# Designing an antibody Fv against a putative quinol monooxygenase from Cupriavidus

Target sequence: MHAVVVTIEVLPEKRNAFRDAILTNAAQSLAIEPGCFTFDVLESPTEPAFLLYEIYRDAAAFKDHLAMRHFHDFDRATSAWLVSKKVAEYGRLESERLESKP

Starting Fv, with heavy (VH) and light (VL) chains each numbered sequentially: VH: QVQLQQPGAELVKPGASVKLSCKASGYDFAENWMHWVKQRPGHGLEWIGEILPSDDYINYNEKIQKKATLTADKSSSTAFMQLSSLTSEDSAVYYCARSNIITGMDVWGAGTTVTVSS VL: DILLTQSPAILSVSPGERVSFSCRASQSISKALHWYQQRTNGSPRLLIKYTNELLSGIPSRFSGSGSGTDFTLSINSVESEDIANYYCQQVYKLLITFGSGTKLEIK

In silico complex, binder last:
């Protein structure tokens, strides 16, 4: 599986608007994209900052995500609100010590 | 309330240009997409393109012959579409429509009827 | 590009009947399909977003279903005010396209 970690810092006055926009984009990604398996949105308790943890079937599925109309609309609507954005891509490794709880 | 105001009609000569207006009120004009849609008599809807007024970001329908130039004036909350080199095939109703990140085109203008005649 | 085919071009029904409008996409668009109503001399009106989410103020007799390539708009009891053209629209990729439309007539 293909993991994407995005760290974002926004203008303080845009924090609430960005939260709403990113939650909408997350829900749309999960609902529309068959190759998007996880889209977790984490928000800093102290800074106007967010961490996105996204899991895709593969790198091609992430490329498909970037080509979606809903991502485009989100990206353009929020681009002026960003102070910083960093995108990092990983291969997700599975732990064999991970056991299901009874 | 949320409204998009368009002139009712434009009569133009072949080969001329026309600039259609769409005045928005009741919402944040700069932060919402403005679309333009063509409808010839007896035909369906054809998407021409869109503009985001906050940064003048524009997408045109690449599958049709380019006739349109989209602009926006944030100070007057007005979107414009200039149609150039008009022919009889450009005679149509032209709608503007607003969208946002969670909906489709949820607000439409009444449309401007463009008639190209000799 | 993504083509939307609506059939039939004309539906003719009696008042109170159930009617269904078909929209077929040339490739999978998941649930990224909207439905519009356009009455004679009127502007298009958004009825349903994302396949099945009815907009506020739209009568509950309208519903939508489908996924992938096959989508349906339904009216469970047609009223005279429902005489209109109905269009589907895909918003899956950046290029927006509309279906050819289906005209609803009342006998």
């Amino acid at each position: 599986m293909h993991a994407v970690v995005v760290t974002i810092e926004v203008l303080p006055e845009k924090r609430n608007a960005f939260r709403d926009a990113i939650l909408t984009n997350a829900a749309q990604s999960l609902a529309i994209e068959p190759g998007c398996f996880t889209f977790d949105v984490l928000e800093s308790p102290t800074e106007p900052a967010f961490l996105l943890y996204e899991i895709y079937r593969d790198a091609a599925a992430f490329k498909d995500h970037l080509a979606m109309r809903h991502f485009h609309d989100f990206d353009r609507a929020t681009s002026a609100w960003l102070v910083s954005k960093k995108v990092a891509e990983y291969g997700r490794l599975e732990s064999e010590r991970l056991e299901s709880k009874p | 309330q949320v409204q998009l105001q368009q002139p009712g009609a434009e009569l133009v000569k072949p080969g001329a240009s026309v600039k259609l207006s769409c005045k928005a009120s009741g919402y944040d004009f700069a932060e919402n997409w403005m679309h333009w849609v063509k409808q010839r008599p007896g035909h369906g809807l054809e998407w021409i393109g869109e503009i985001l007024p906050s940064d003048d970001y524009i997408n045109y329908n690449e599958k049709i012959q380019k006739k349109a130039t989209l602009t926006a004036d944030k100070s007057s909350s007005t979107a414009f579409m200039q149609l150039s080199s008009l022919t009889s095939e450009d005679s149509a109703v032209y709608y503007c429509a607003r969208s946002n990140i969670i909906t489709g085109m949820d607000v439409w203008g009444a449309g401007t009827t463009v008639t190209v005649s000799s | 590009d993504i083509l939307l085919t609506q059939s039939p071009a004309i539906l003719s029904v009696s008042p109170g009947e159930r009617v269904s409008f078909s929209c077929r996409a040339s490739q999978s668009i998941s649930k990224a399909l909207h439905w519009y109503q356009q009455r004679t001399n009127g502007s298009p009106r958004l009825l349903i977003k994302y396949t099945n989410e009815l907009l506020s103020g739209i009568p509950s007799r309208f519903s939508g279903s489908g996924s992938g390539t096959d989508f349906t708009l339904s009216i469970n009891s047609v009223e005279s005010e429902d005489i209109a053209n109905y269009y589907c629209q895909q918003v899956y990729k950046l290029l927006i396209t509309f279906g050819s439309g289906t005209k609803l007539e009342i006998k």

Every structure here is computed, and every statement about binding is inferred from those models rather than measured.

## 1. Light V91A

Q: Light Val91, in CDR-L3, only grazes the target's Arg69. What happens with alanine in its place?

A: The mutation is predicted to diminish binding, so the starting design remains the current lead. Alanine keeps the same faint contact, which leaves the loss unexplained. Valine's extra bulk may help support the loop.

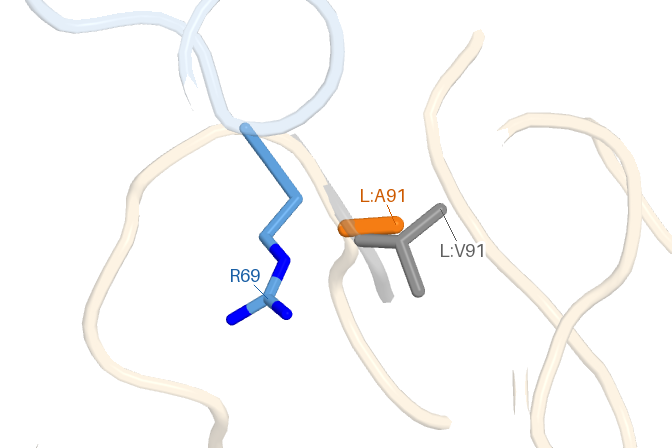
Light V91A beside target Arg69, with the old side chain in gray, the new one in orange and target residues in blue. These views use one predicted model apiece and draw its polar contacts as dashes; the description keeps to bonds found in a majority of the models.

## 2. Light K93P

Q: Light Lys93, also in CDR-L3, brushes the target's Ala67, Met68 and Arg69. How does proline fare here?

A: It is predicted to be severely damaging, and the variant cannot be placed reliably on the target. Both neighbors, light Tyr92 and Leu94, hydrogen-bond to target Arg69 through their backbones, so a rigid proline between them may distort that arrangement.

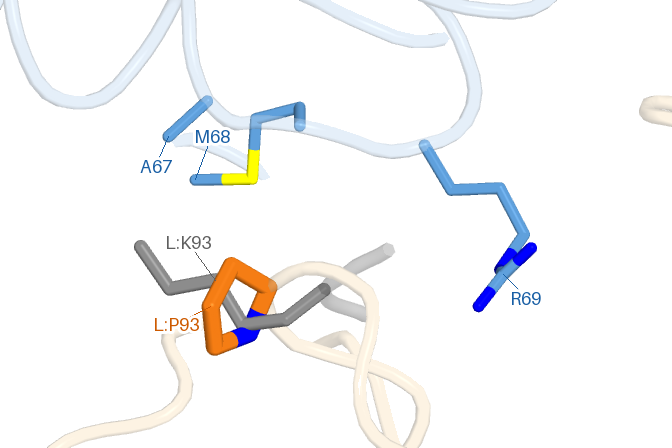
Light K93P with target Ala67, Met68 and Arg69.

## 3. Heavy Y57L

Q: Heavy Tyr57, in CDR-H2, rests against the target's His72 and Arg76. What does a change to leucine do?

A: Predicted binding falls sharply, and no dependable model of the complex emerges. A flat aromatic ring suits histidine and arginine, and branched leucine probably cannot offer the same surface.

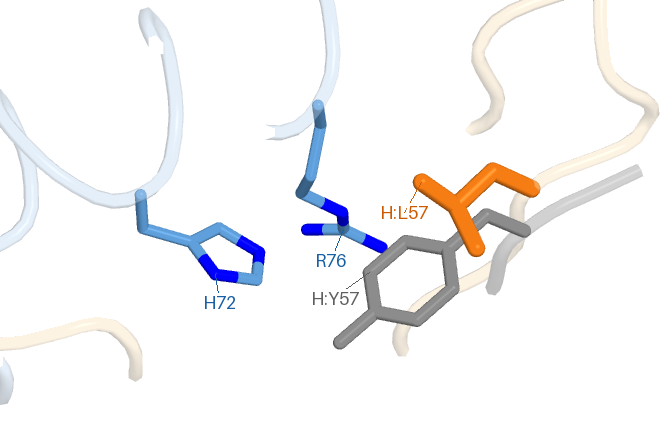
Heavy Y57L with target His72 and Arg76.

## 4. Light V91E

Q: Light Val91 lies at the edge of the target's Arg69. What is the effect of glutamate there?

A: This mutation is predicted to diminish binding greatly. Glutamate makes closer contact with Arg69 but forms no salt bridge, so it may bury a charge without compensation. With alanine also losing ground, the position seems to prefer a nonpolar side chain of about valine's size.

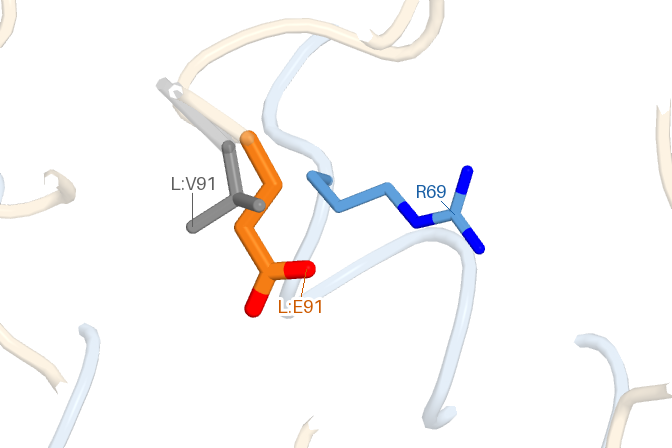
Light V91E with target Arg69.

## 5. Heavy E31M

Q: Heavy Glu31, in CDR-H1, has only a glancing contact with the target's Ala77. How does methionine compare?

A: The change is predicted to be tolerated, with no clear gain, and is not kept. Methionine skims target Ala77 and Trp81, while light Lys93 settles against target Ala67. These additions are apparently too marginal to matter.

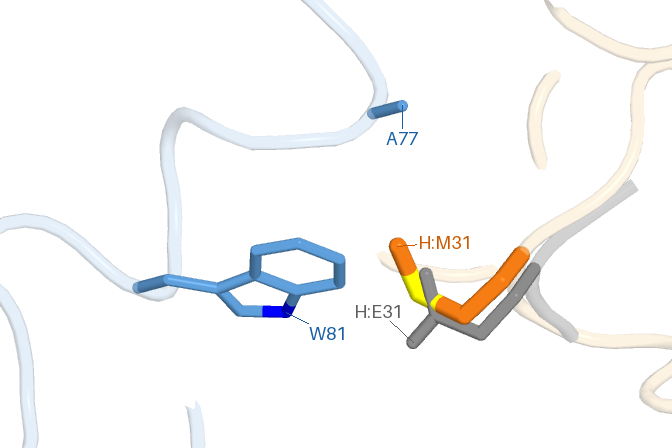
Heavy E31M with target Ala77 and Trp81.

## 6. Heavy Y57D + light Y50M

Q: Heavy Tyr57 covers the target's His72 and Arg76. Light Tyr50, in CDR-L2, hydrogen-bonds to target Gln28 and leans on Ile32. What follows when they become aspartate and methionine, respectively?

A: Together the mutations are predicted to be highly damaging, and the binding mode becomes uncertain. Two aromatic rings leave the interface at once. Their shares cannot be separated, although variant 3 suggests that losing heavy Tyr57 could be enough.

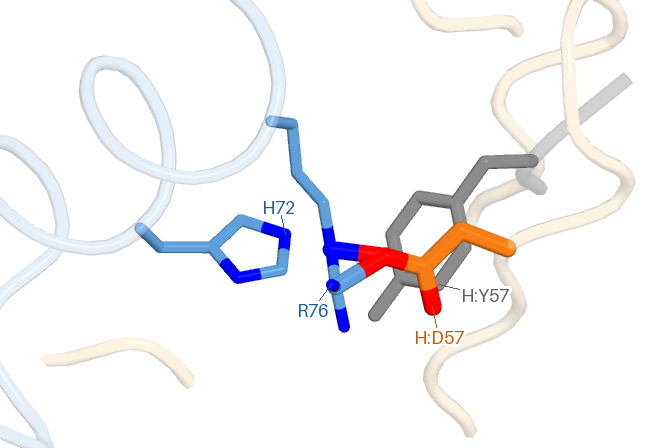
Heavy Y57D with target His72 and Arg76.

## 7. Heavy E50D

Q: Heavy Glu50, in CDR-H2, forms a salt bridge with the target's Arg69. What if the shorter aspartate carries the charge?

A: Binding is predicted to diminish. The salt bridge survives and light Leu94 gains contact with Arg69, but heavy Trp33 loses its hydrogen bond to target Asp73. Reaching the arginine with a shorter acid may force a less favorable fit nearby.

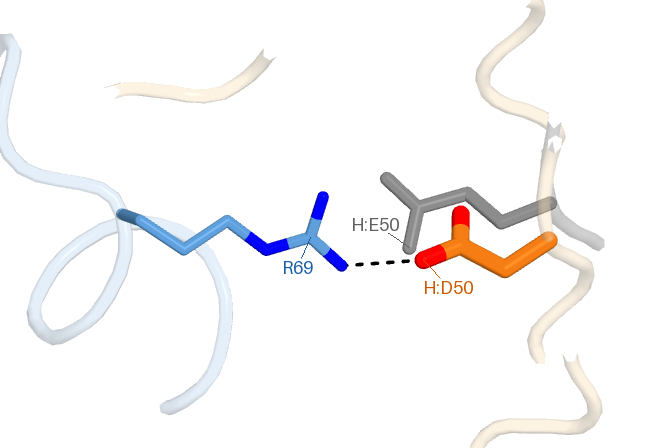
Heavy E50D with target Arg69.

## 8. Light S30I

Q: Light Ser30, in CDR-L1, sits against the target's Ile32 and hydrogen-bonds to its backbone. How does isoleucine perform?

A: The models predict that it is damaging. Isoleucine touches both Ile32 and Pro34 of the target but has no hydroxyl for the hydrogen bond. The added nonpolar contact seems not to repay that loss.

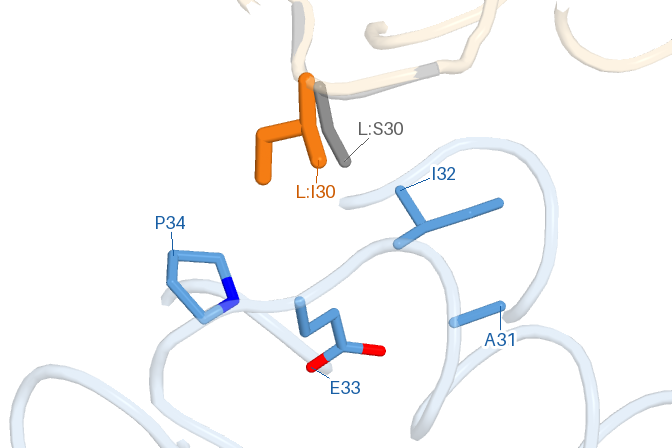
Light S30I with target Ala31, Ile32, Glu33 and Pro34.

## 9. Light Y50R

Q: Light Tyr50 engages the target's Gln28 and Ile32. What does arginine bring to this position?

A: It is predicted to diminish binding drastically, leaving no trustworthy placement of the Fv. Arginine can donate hydrogen bonds, but its flexible, charged side chain is probably a poor substitute for a ring beside nonpolar Ile32.

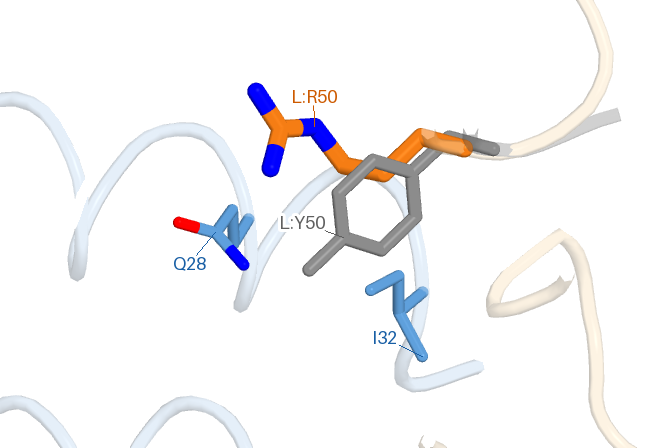
Light Y50R with target Gln28 and Ile32.

## 10. Heavy L52I

Q: Heavy Leu52, in CDR-H2, lies against the target's Arg76. What comes of swapping it for its isomer, isoleucine?

A: The swap is predicted to boost binding, and this variant becomes the current lead. Isoleucine keeps the Arg76 contact. Heavy Trp33 gains contact with target Ala77 while giving up His72 and its hydrogen bond to Asp73. The different branching may let neighboring side chains settle better, and that hydrogen bond appears dispensable.

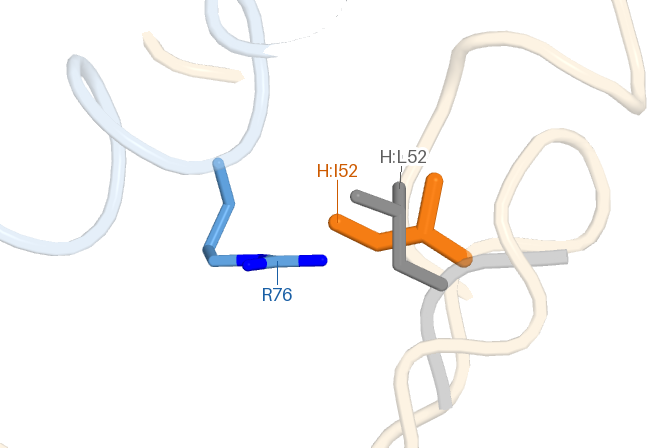
Heavy L52I with target Arg76.

## 11. Heavy D55A + S99F

Q: Heavy Asp55, in CDR-H2, makes a salt bridge with the target's Arg76, while heavy Ser99, in CDR-H3, has no consistent contact with the target. How do alanine at 55 and phenylalanine at 99 fare together?

A: The pair is predicted to be advantageous, and both mutations join heavy L52I in the current lead. Ala55 loses the salt bridge, while Phe99 reaches target Asp73. Elsewhere, heavy Glu31 forms a salt bridge with target Lys14, heavy Ile102 meets target Asp20, and light Tyr50 presses against target Gln28.

The new ring may fill empty space, and an exposed salt bridge may be worth little in water. Neither mutation is tested alone, so neither can take the credit.

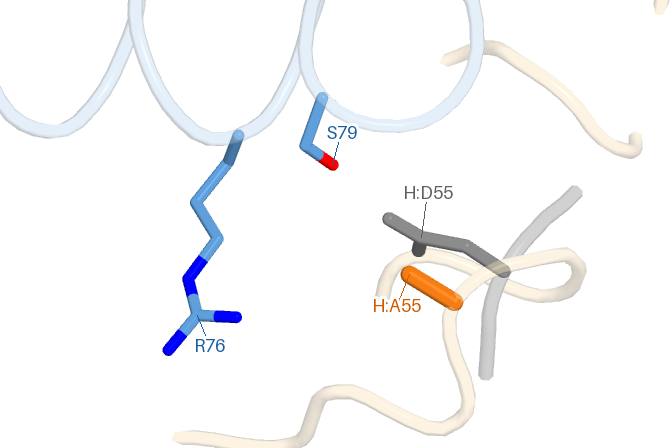
Heavy D55A with target Arg76 and Ser79.

## 12. Light Y50W

Q: In the current lead, light Tyr50 lies across the target's Gln28 and Ile32. What happens with tryptophan?

A: Predicted binding is essentially unchanged, so tyrosine stays. Tryptophan keeps both contacts and adds target His70. Set beside the arginine result, this suggests that an aromatic face matters here and extra size adds little.

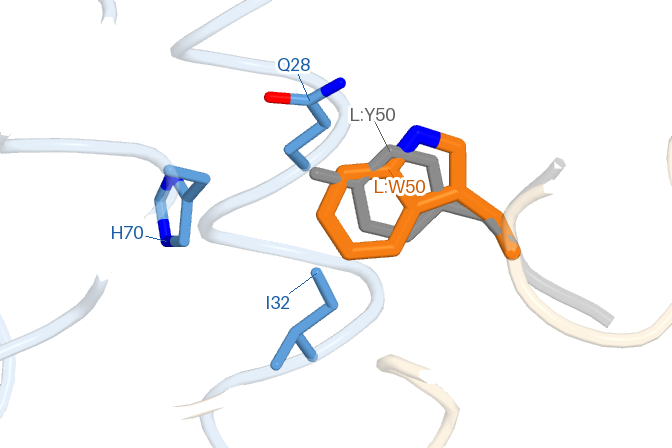
Light Y50W with target Gln28, Ile32 and His70.

## 13. Light K93G

Q: Light Lys93 now rests on the target's Ala67 and Met68. What does removing its side chain do?

A: Glycine is predicted to diminish binding. It only skims target Ala67 and Arg69. Light Tyr92 also loses target Ile32, and heavy Ile102 loses target Asp20. Glycine may loosen the loop where proline overconstrains it, and both remove lysine's long side chain.

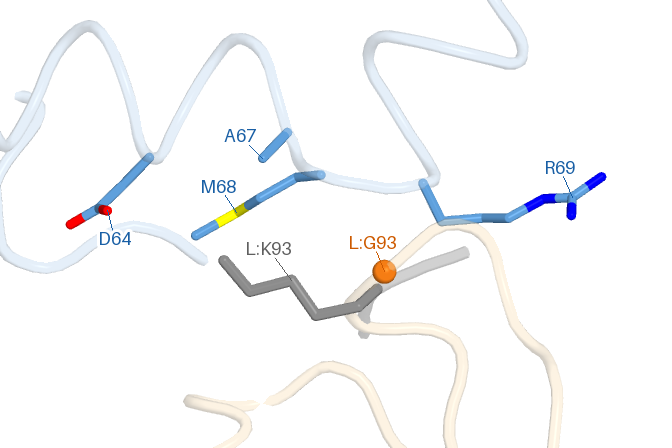
Light K93G with target Asp64, Ala67, Met68 and Arg69.

## 14. Heavy N59D

Q: Heavy Asn59, in CDR-H2, is just within reach of the target's Arg69. How does aspartate behave there?

A: The mutation is predicted to be neutral and is not carried forward. Aspartate makes no lasting contact with the target. Arg69 already pairs with heavy Glu50, and a second acid that does not engage it seems to add nothing.

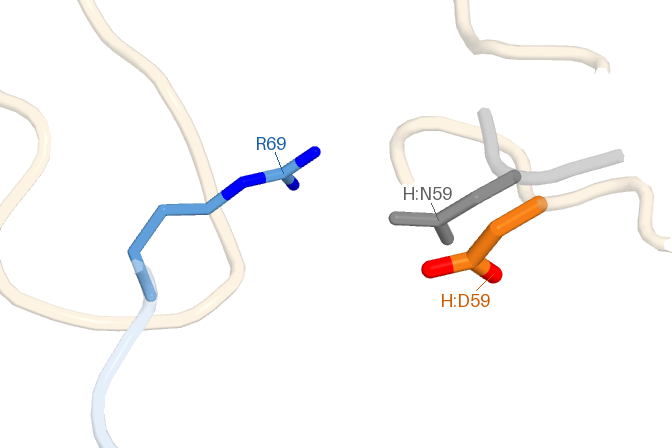
Heavy N59D with target Arg69.

## 15. Heavy F99W + light L94F

Q: Heavy Phe99 contacts the target's Asp73. Light Leu94, in CDR-L3, touches target His72 and hydrogen-bonds to Arg69 through its backbone. What if they grow to tryptophan and phenylalanine, respectively?

A: The combination is predicted to be damaging. Both positions keep their contacts, and heavy Trp33 regains target His72, but heavy Ile101 loses target Asp73. Crowding is a plausible cause, though it cannot be assigned to either mutation.

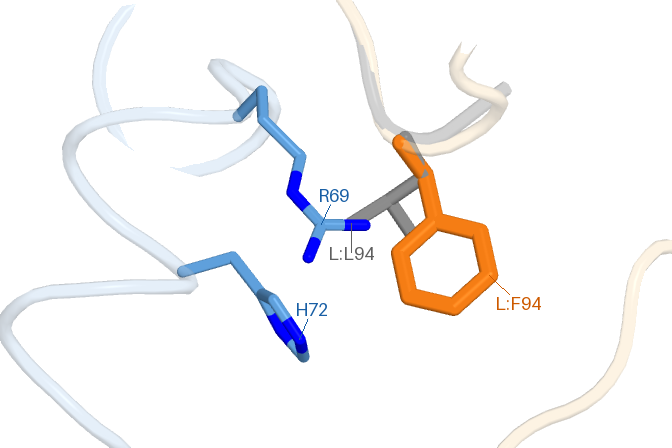
Light L94F with target Arg69 and His72.

## 16. Light S30F + K31W

Q: Light Ser30 hydrogen-bonds to the backbone of the target's Ala31 and Ile32, and neighboring light Lys31 grazes Ala31. What is the result of placing phenylalanine at 30 and tryptophan at 31?

A: A steep drop in binding is predicted. Phe30 touches target Ile32, Pro34 and Met68, and Trp31 touches target Ala31 and Ile32, but the serine's hydrogen bonds are gone. As in variant 8, more nonpolar surface seems a poor trade for them, although the tryptophan may carry its own cost.

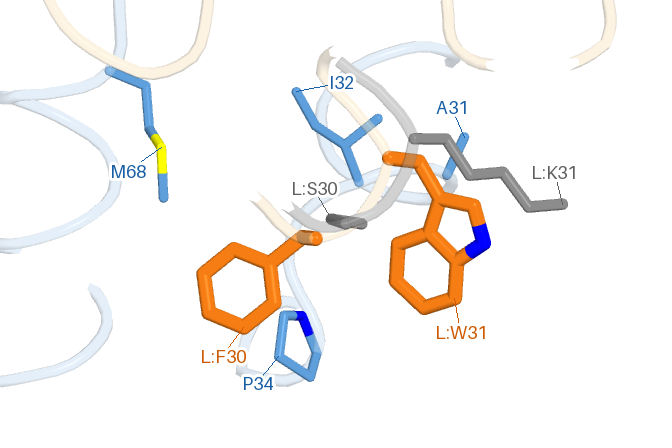
Light S30F + K31W with target Ala31, Ile32, Pro34 and Met68.

## 17. Heavy W33F

Q: Heavy Trp33, in CDR-H1, sits against the target's Asp73, Arg76 and Ala77. How does the smaller phenylalanine compare?

A: It is predicted to boost binding and is added to the current lead. Phenylalanine touches the same three residues, so the contacts alone do not explain the gain. Tryptophan's hydrogen bond to Asp73 disappeared in variant 10, and a compact ring may now fit more easily.

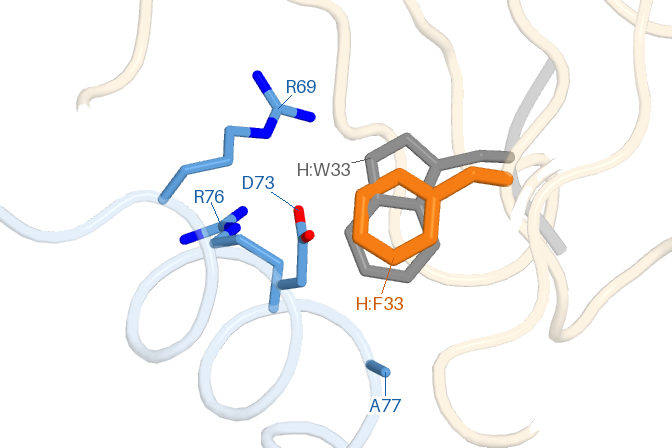
Heavy W33F with target Arg69, Asp73, Arg76 and Ala77.

## 18. Light L94E

Q: Light Leu94 touches the target's His72 and makes a backbone hydrogen bond to Arg69. What changes with glutamate?

A: This mutation is predicted to be tolerated without improving binding, so leucine stays. The His72 contact is lost, but the hydrogen bond remains. The backbone seems to do much of the work at this position.

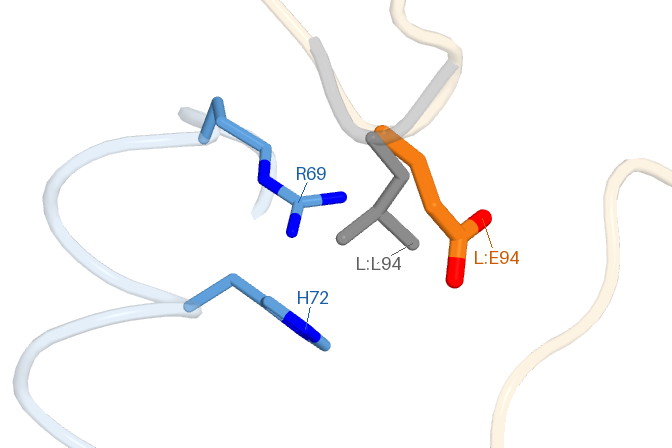
Light L94E with target Arg69 and His72.

## The final design

Variant 17 is the best overall. It carries heavy W33F + L52I + D55A + S99F with an unchanged light chain. It is predicted to bind far better than the starting design, and its interface is modelled with confidence.

Final sequence: VH: QVQLQQPGAELVKPGASVKLSCKASGYDFAENFMHWVKQRPGHGLEWIGEIIPSADYINYNEKIQKKATLTADKSSSTAFMQLSSLTSEDSAVYYCARFNIITGMDVWGAGTTVTVSS VL: DILLTQSPAILSVSPGERVSFSCRASQSISKALHWYQQRTNGSPRLLIKYTNELLSGIPSRFSGSGSGTDFTLSINSVESEDIANYYCQQVYKLLITFGSGTKLEIK

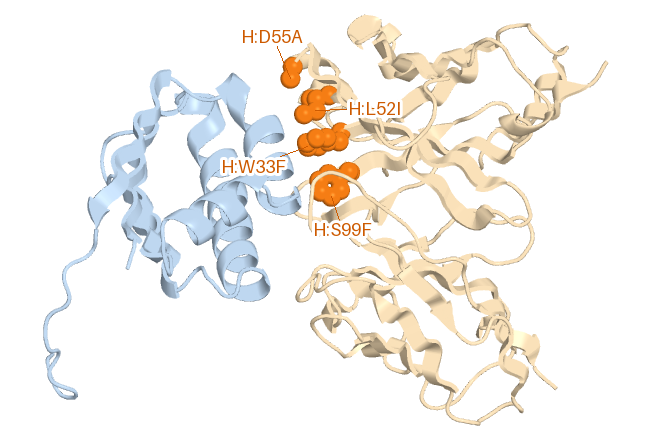
The whole final complex, with the target in pale blue, the binder in pale orange and side chains that differ from the start as orange spheres.

## What this target wants from a binder

Along the target helix bearing His72, Asp73, Arg76 and Ala77, the predictions favor well-fitted aromatic and branched side chains: heavy Phe33, Ile52 and Tyr57. Heavy Phe99 also lies here, though its benefit is seen only together with Ala55. Heavy Ile101 and Ile102 extend the nonpolar contact to target Asp20, Ala21 and Thr24, and heavy Glu31 pairs with target Lys14.

At target Arg69, the models favor a full-length glutamate at heavy 50 and a CDR-L3 that keeps the backbone hydrogen bonds of light Tyr92 and Leu94. Light Val91 and Lys93 appear to support that loop. Around target Gln28 and Ile32, they favor an aromatic ring at light 50 and a small hydrogen-bonding serine at light 30.

The predictions argue against removing the rings at heavy 57 or light 50, placing proline or glycine at light 93, shrinking or charging light 91, and trading light Ser30 for nonpolar bulk. Extra acids near target Arg69 bring no predicted gain, and a larger side chain does not help merely by touching more of the target.